Scientist: How does a small helical binder cover a site where oily aromatic rings lie among charged and polar groups? The target is dual specificity protein phosphatase 15 from Brachionus, possibly a single domain of it: MGSGMSRVLPGLYIGSLKDSQDRAQMKSNRITHVVSIIEGARPNTSFKEVKYFCIDASDSPHQDLQQYFLETIEFVHRARVLENGNVLIHCLAGVSRSVTIGIAYMMTCTDLSYEKCLNAVRGARKIANPNFGFQRQLQVYEFTRVKTARWRLNKNFGQSKYDDEKVCKENIESFWRQFDRKKIAW

The 65-residue minibinder starts as: DRKIRYYAFLFDLFLESLKRYLKEQNNSKKARKLVSKAIRQFFKSARSKLGPKKFKKFLKKLRKR

This is the structural model for those sequences.
């Protein structure tokens, strides 16, 4: 279990701060772009050729992450689709902030609901658990902004080489298999 | 029933998020008020999604824990 970052889509990983500092993982997963969501986020100068998008944010239900969704989504999608890159989205533990941004992206590059995207992430990363405020922000995004964001993403980038919805559905099936195996726990 | 088990699982994760928040806020009165509102919203949503019959069973399952 040396690797800590989780692949949630082709070219998209979610992980912890420790994962983002791990040269072996960064190299083996060919990470070219990093979204960093921690207090005081700044580029890691040890990775000179990696492109950073830094969000200074706490893991608080009061923290507005919605304000960063559209910019971050564009950064991630450009990296994956136009720049043949691999993106790591990380926070401190890879449980809440990074998962939130990852779900917002997945909701936008697919037609899947918030709940399905969360379960897709959990299928690949069991510990995924955005705080209750971030979950509310994702629900608001779904009802108010996601349709416009999907249209804009398609307009700006066209059809992706990736079948992200298929991969999400496979991860959702993985989530239910894992959940069903734990039936005696409930 | 898988749906009842799923909502119990969601509740456990929700509780972890609430406990972390209260700890960070030193159990302040403002934090407790936000948590109470969040709990009411969770159960309102669960009742809507499960329906009255399954919601009663869900509540019974939570009380046994």
């Amino acid at each position: 279990m040396g690797s800590g970052m989780s692949r949630v889509l082709p070219g998209l990983y979610i992980g912890s701060l420790k994962d983002s500092q791990d040269r072996a993982q960064m190299k083996s997963n060919r990470i070219t772009h990093v979204v960093s969501i921690i207090e005081g986020a700044r580029p890691n100068t040890s990775f000179k050729e990696v492109k950073y998008f830094c969000i200074d944010a706490s893991d608080s239900p009061h923290q507005d992450l919605q304000q960063y969704f559209l910019e971050t989504i564009e950064f991630v999608h450009r990296a994956r689709v136009l720049e043949n890159g691999n993106v790591l989205i990380h926070c401190l533990a890879g449980v809440s902030r990074s998962v939130t941004i990852g779900i917002a992206y997945m909701m936008t590059c697919t037609d899947l609901s918030y709940e399905k995207c969360l379960n897709a992430v959990r299928g690949a990363r069991k510990i995924a658990n955005p705080n209750f405020g971030f979950q509310r922000q994702l629900q608001v995004y779904e009802f108010t902004r996601v349709k416009t964001a999907r249209w804009r993403l398609n307009k700006n980038f066209g059809q992706s080489k990736y079948d992200d919805e298929k991969v999400c559905k496979e991860n959702i099936e993985s989530f239910w298999r894992q959940f069903d195996r734990k039936k005696i726990a409930w | 029933d898988r749906k009842i088990r799923y909502y119990a699982f969601l509740f456990d994760l929700f509780l972890e998020s609430l406990k972390r928040y209260l700890k960070e806020q030193n159990n302040s009165k403002k934090a407790r008020k936000l948590v109470s509102k969040a709990i009411r919203q969770f159960f309102k949503s669960a009742r809507s999604k499960l329906g009255p019959k399954k919601f009663k069973k869900f509540l019974k399952k939570l009380r046994k824990r």

Colleague: It must bury the rings while leaving polar groups with partners or water. Every structure and binding effect here is inferred by computation, not observed. Substitutions are in the binder, contact partners are the target's, and each trial is compared with the best design so far, the parent sequence.

Scientist: Take Phe9→Gly/Glu16→Met/Arg20→Lys/Glu24→Asp. Phe9 rests on target Phe175 and Phe179; the others only graze the target.

Colleague: This is predicted to destabilize the complex greatly, with no reliable pose. Glycine may both empty an aromatic contact and loosen the first helix.

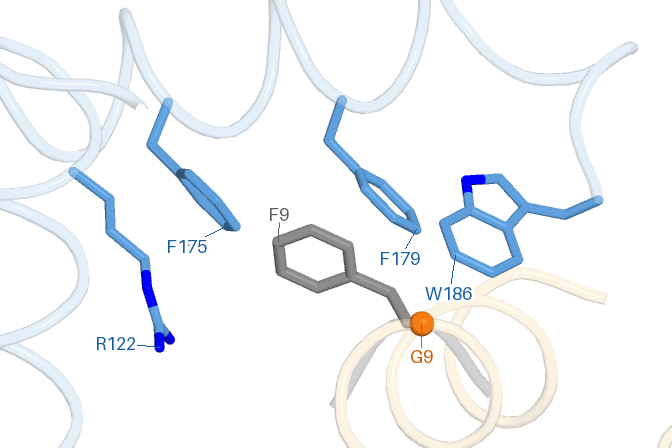
Phe9→Gly overlaid on the parent pose (old side chain gray, new orange), with target Arg122, Phe175, Phe179 and Trp186 in blue. These views use one predicted model apiece and draw its polar contacts as dashes; the discussion ignores those that don't recur across predictions.

Scientist: And Leu18→Trp, where leucine meets target Phe132?

Colleague: It is predicted to destabilize the complex. Tryptophan still meets Phe132, and binder Phe14 gains Gln135, so contacts don't explain it. Perhaps the ring is too bulky.

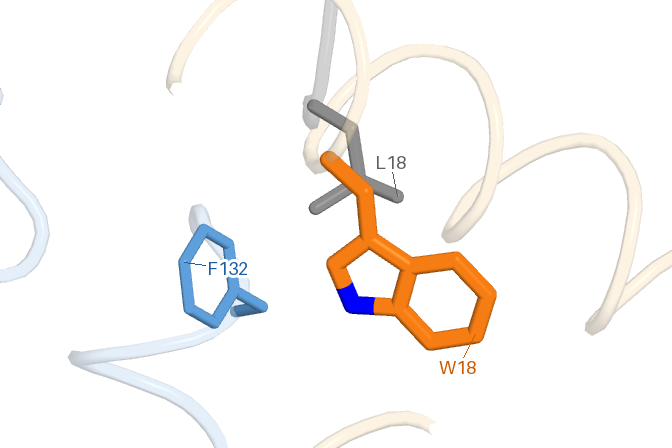
Leu18→Trp beside target Phe132.

Scientist: What about Arg5→Tyr/Asp12→Gln/Ser17→Tyr/Lys61→Met? Arg5 touches target Phe179 and pairs with Asp180, Ser17 hydrogen-bonds to Phe132's backbone, and the others lack steady partners.

Colleague: Severe destabilization is predicted, and the binder's placement is uncertain. Losing the salt bridge or crowding position 17 could contribute.

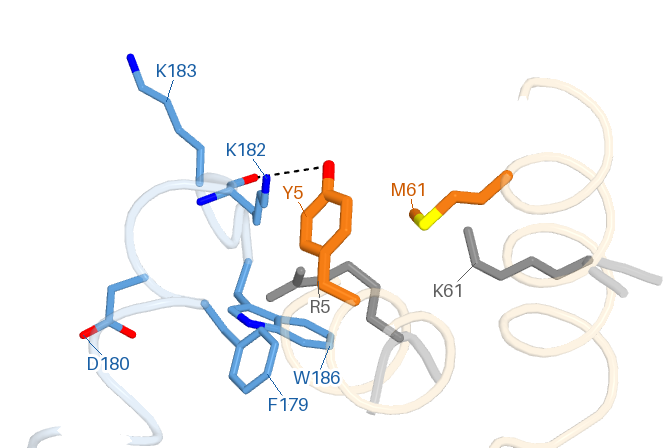
Arg5→Tyr/Lys61→Met with target Phe179, Asp180 and Trp186.

Scientist: Consider Leu34→Phe/Ala38→His in the second helix. Both original residues touch target Phe132, and Leu34 also meets target His62.

Colleague: The pair is predicted to stabilize the complex and joins the parent sequence. Those contacts persist, Phe34 adds target Pro61, and binder Gln41 reaches Arg136. Larger side chains probably fill this patch better, though neither earns separate credit.

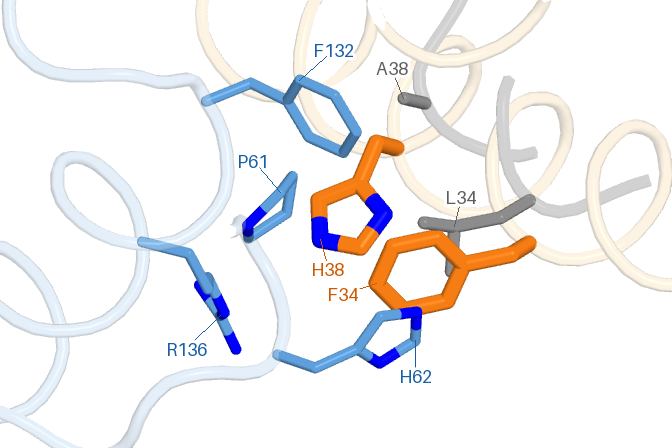
Leu34→Phe/Ala38→His with target Pro61, His62, Phe132 and Arg136.

Scientist: And Phe9→Leu/Phe14→Trp/Phe34→Leu/His38→Ser? Phe9 now contacts target Phe179, Ile184 and Trp186; the others surround Phe132.

Colleague: That is predicted to destabilize the complex sharply. Leu9 misses Ile184, Leu34 misses target Pro61 and His62, and Trp14 hardly reaches Phe132. Both patches seem less well covered.

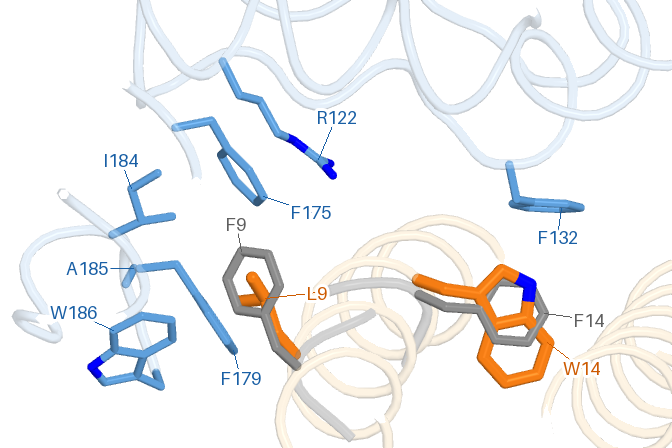
Phe9→Leu/Phe14→Trp with target Phe132, Phe179, Ile184 and Trp186.

Scientist: What of Asp12→Gly/Leu13→Arg/Tyr21→Leu/Arg65→Ser? Asp12 touches target Trp186, which Arg65 skims; Leu13 meets Asn129; Tyr21 covers target Pro61, His62 and Phe132.

Colleague: The prediction is a destabilized complex. Arg13 gains backbone hydrogen bonds but approaches target Arg122, while Leu21 loses tyrosine's hydrogen bond to His62. Repulsion and that loss may outweigh the gains.

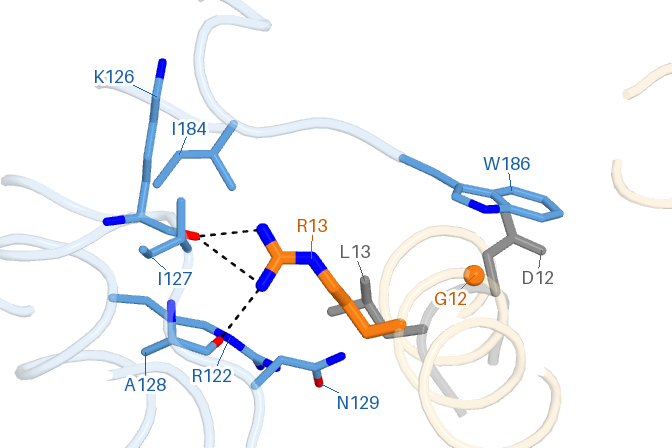
Leu13→Arg/Asp12→Gly with target Arg122, Asn129 and Trp186.

Scientist: Take Arg5→Phe/Ser17→Ile/Leu18→Val/Gln41→Glu. Arg5 pairs with target Asp180, Ser17 and Leu18 adjoin Phe132, and Gln41 lies against Arg136.

Colleague: These are predicted to destabilize the complex heavily. No dependable pose emerges, so blaming the loss of polar groups at 5 and 17 is conjecture.

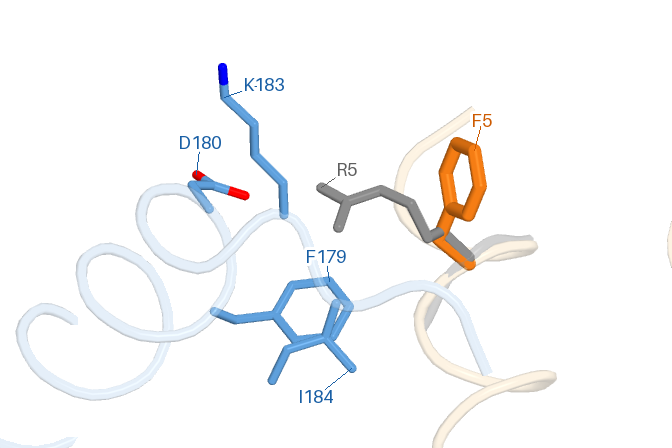
Arg5→Phe overlaid on the parent pose, near target Phe179 and Asp180.

Scientist: And Gln25→Glu/Arg40→Lys, where neither residue has a steady partner?

Colleague: Predicted stability is essentially unchanged, so the parent sequence stays. Both remain off the interface, which probably explains it.

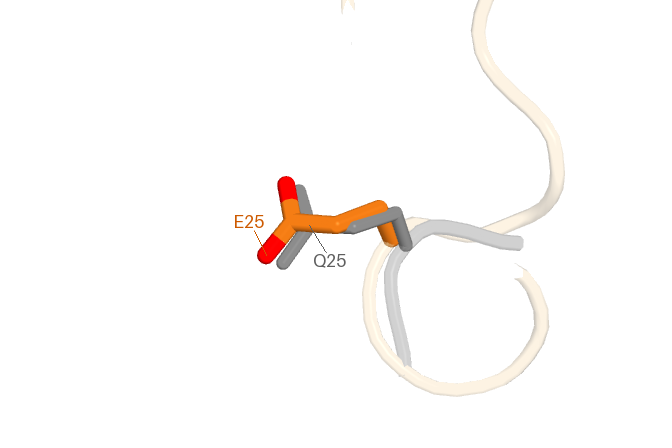
Gln25→Glu, with no target residue near enough to draw.

Scientist: What does Leu18→Ile do at the contact with target Phe132?

Colleague: It is predicted to stabilize the complex and is carried forward. Isoleucine keeps that contact, and binder Ser17 now also nestles against Phe132. Given the tryptophan result, shape seems to matter more than added bulk.

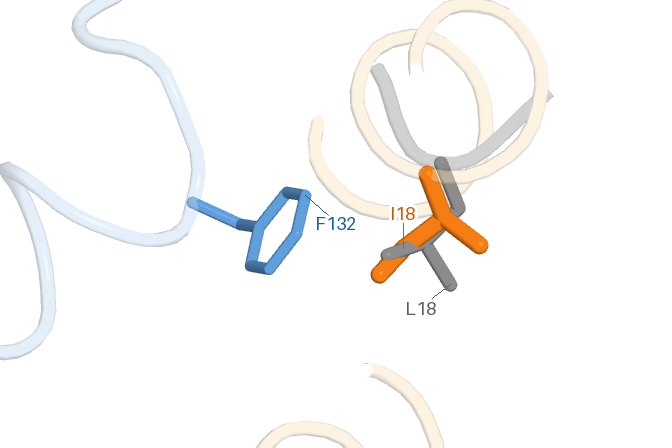
Leu18→Ile beside target Phe132.

Scientist: Consider Tyr6→Lys/Ile18→Ala/Tyr21→Asn/Arg65→Gln. The tyrosines hydrogen-bond to target Asn119 and His62 respectively, Ile18 touches Phe132, and Arg65 is free.

Colleague: A large destabilization is predicted. The binder shifts, both hydrogen bonds vanish, Lys6 loses target Phe175, and Asn21 keeps only target Pro61. The tyrosines plausibly supply both surface and orientation.

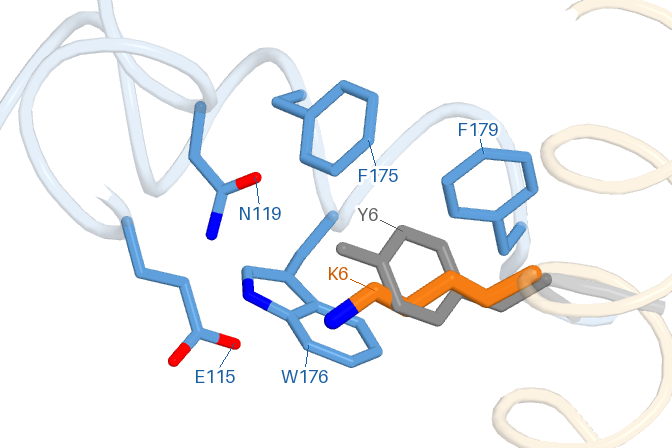
Tyr6→Lys near target Asn119, Phe175, Trp176 and Phe179, with the parent overlaid on the new pose.

Scientist: And Leu10→Phe? Leucine just brushes target Glu115 and Arg122.

Colleague: The complex is predicted to be about as stable, and the substitution is not kept. Phenylalanine reaches target Leu118, apparently for little net benefit.

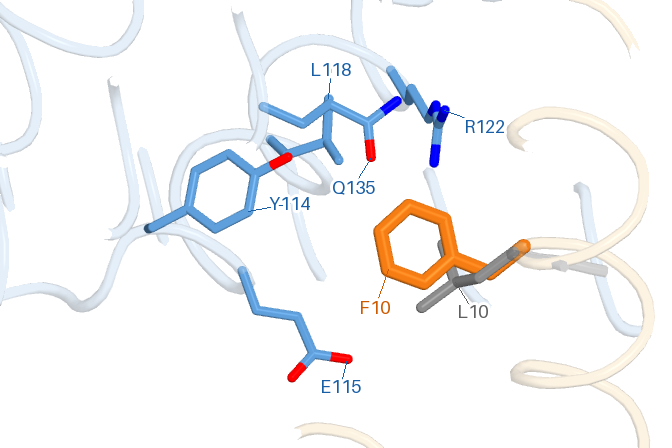
Leu10→Phe with target Glu115, Leu118 and Arg122.

Scientist: What about Phe9→Trp/Ser17→Gln/Lys30→Ala/Ser45→Asp? Phe9 touches target Phe179 and Trp186, Ser17 bonds to Phe132's backbone, Lys30 is free, and Ser45 grazes Gln139.

Colleague: Together they are predicted to stabilize the complex, and all enter the parent sequence. Trp9 adds target Arg122, Phe175 and Ile184. Gln17 hydrogen-bonds to the backbones of Pro130 and Phe132, Asp45 bonds to Gln139, and binder Lys49 pairs with Glu115. The broader ring and added polar links may all help.

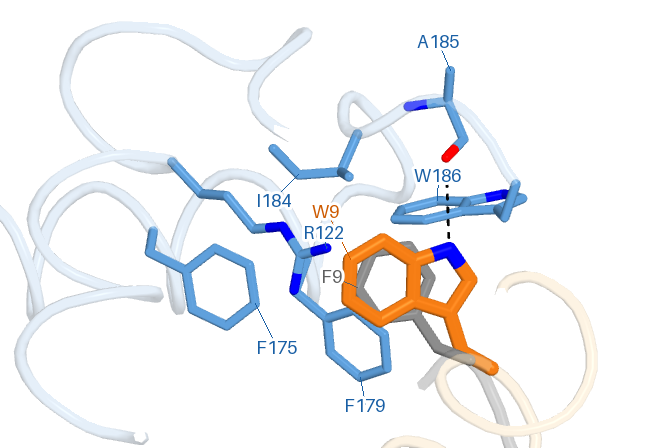
Phe9→Trp with target Arg122, Phe175, Phe179, Ile184 and Trp186.

Scientist: Take Trp9→Phe/Leu13→Phe/Ile18→Leu/Gln41→Tyr. Trp9 spans that patch, Leu13 skims target Arg122 and Asn129, Ile18 meets Phe132, and Gln41 meets Arg136.

Colleague: This is predicted to destabilize the complex greatly. In a shifted pose, Phe9 loses Ile184 and Trp186, and Tyr41 contacts Phe132 while Leu18 leaves it. Undoing earlier substitutions may hurt, as may the new rings.

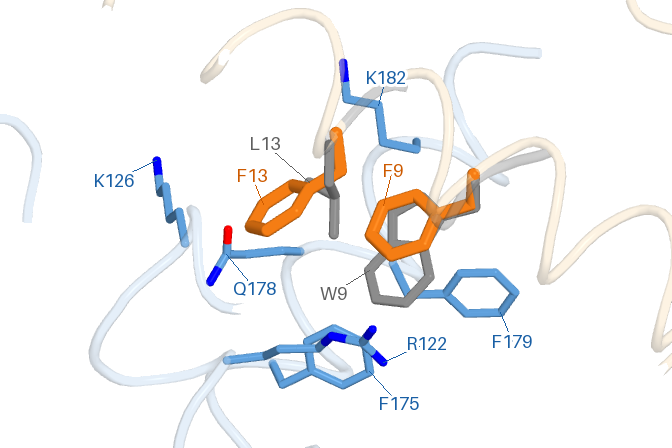
Trp9→Phe/Leu13→Phe near target Lys126, Gln178 and Phe179, with the parent overlaid on the new pose.

Scientist: And Tyr6→Met/Tyr21→His/Phe34→Lys/Asp45→Lys? Tyr6 bonds to target Asn119, Tyr21 and Phe34 cover target Pro61, His62 and Phe132, and Asp45 bonds to Gln139.

Colleague: The modelled complex is strongly destabilized. The binder moves; Met6 keeps its aromatic neighbours but loses Asn119, and the other three nearly or wholly disengage. Uncovering the Phe132 patch is a likely cost.

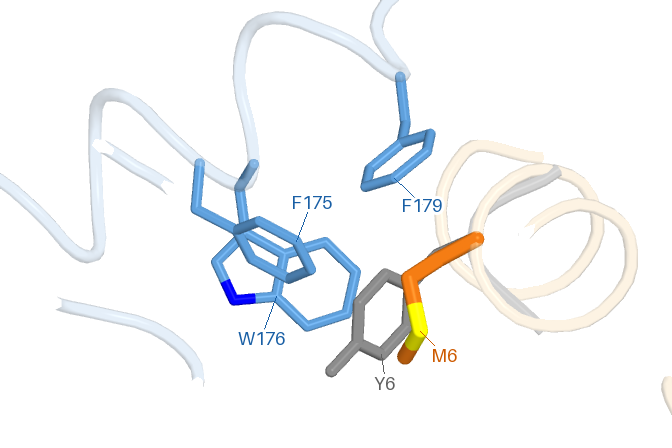
Tyr6→Met near target Phe175, Trp176 and Phe179, with the parent overlaid on the new pose.

Scientist: Consider Arg2→Thr/Arg5→Tyr/Tyr6→Leu/Lys49→Tyr. Both arginines pair with target Asp180, Tyr6 bonds to Asn119, and Lys49 pairs with Glu115.

Colleague: They are predicted to destabilize the complex. The salt bridges and Asn119 bond disappear. New hydrogen bonds, from Thr2 to Lys183 and Tyr49 to Glu115, seem to compensate only partly.

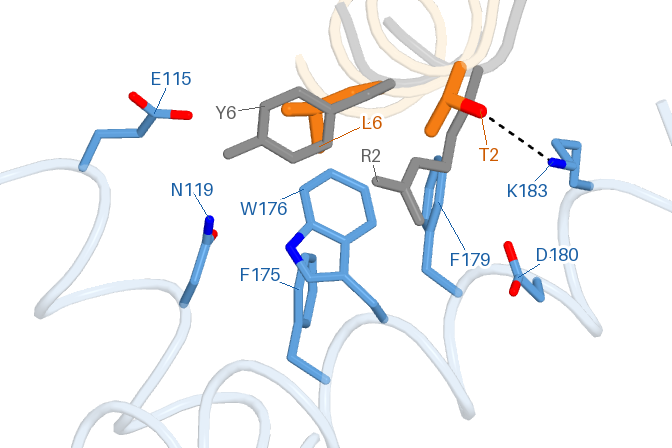
Tyr6→Leu/Arg2→Thr with target Asn119, Trp176, Asp180 and Lys183.

Scientist: What of Arg2→Tyr/Arg5→Met/Tyr6→Asp/Asp45→His, replacing the partners of target Asp180, Asn119 and Gln139?

Colleague: Major destabilization is predicted, with a shifted pose. Asp6 still bonds to Asn119 but loses the aromatic contacts, Tyr2 has no steady partner, and the Asp180 bridges are gone. That hydrogen bond alone appears insufficient.

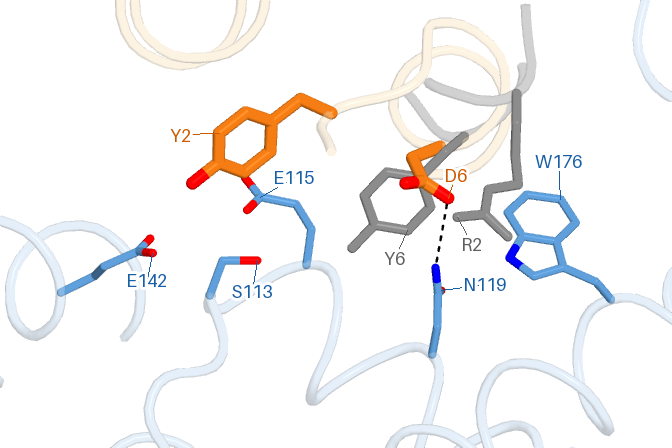
Tyr6→Asp/Arg2→Tyr near target Glu115, Asn119 and Trp176, with the parent overlaid on the new pose.

Scientist: And Gln17→Ser/Phe34→Glu? Gln17 bonds to the target's backbone, and Phe34 covers target Pro61, His62 and Phe132.

Colleague: The pair is predicted to destabilize the complex severely. Ser17 loses those bonds, and Glu34 retains only His62. Serine served in earlier parents, so a charge on this oily patch is suspect, though its effect is not isolated.

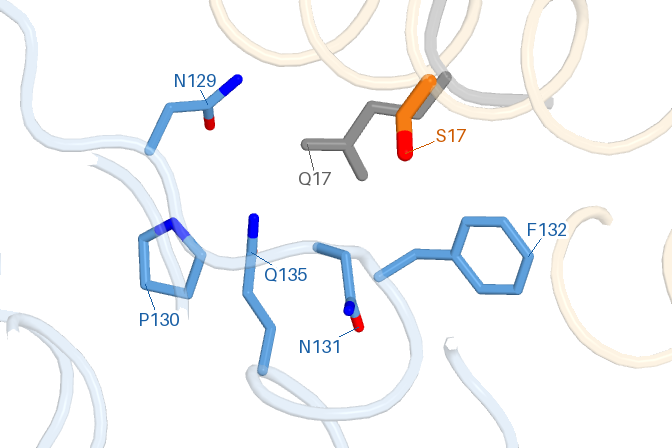
Gln17→Ser with target Pro130, Asn131 and Phe132.

Scientist: Take Phe14→Leu/Arg32→Leu/Gln41→Leu/Ala46→Val. Phe14 touches target Phe132, Gln41 touches Arg136, and the others are free.

Colleague: Predicted stability hardly moves, and the parent sequence stands. Binder Trp9 loses Trp186, but Leu14 and Leu41 keep their partners, suggesting tolerant positions.

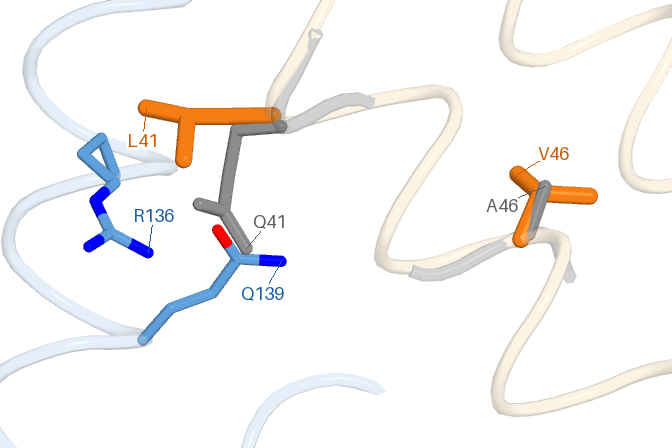
Gln41→Leu/Ala46→Val with target Arg136 and Gln139.

Scientist: Which design comes out best overall?

Colleague: The one carrying Phe9→Trp/Ser17→Gln/Leu18→Ile/Lys30→Ala/Leu34→Phe/Ala38→His/Ser45→Asp. Its interface is confidently modelled, and its complex is predicted to be far more stable than the starting one: DRKIRYYAWLFDLFLEQIKRYLKEQNNSKAARKFVSKHIRQFFKDARSKLGPKKFKKFLKKLRKR

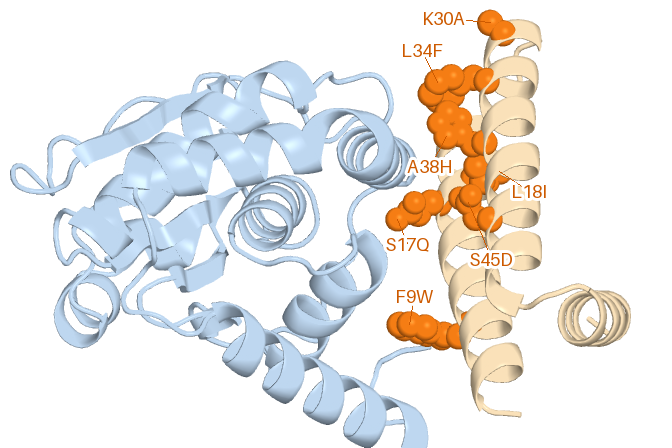
The final complex, with the target pale blue, the binder pale orange and substituted side chains as orange spheres.

Scientist: So what does this target want from a binder?

Colleague: The predictions favor covering two aromatic patches. Around target Phe175, Trp176 and Phe179, they favor a broad ring at binder position 9, a tyrosine at 6 that also bonds to Asn119, and arginines at 2 and 5 for Asp180. Around target Phe132, Pro61 and His62, they favor isoleucine at 18, rings at 21, 34 and 38, and glutamine at 17 to reach the backbone. Binder Asp45 and Lys49 add polar links to Gln139 and Glu115. Only the gain from Ile18 is isolated; the rest is inferred from grouped substitutions. The predictions argue against great bulk at 18, shrinking the rings at 6, 9 and 21, placing charge at 6 or 34, and giving up the salt bridges to Asp180.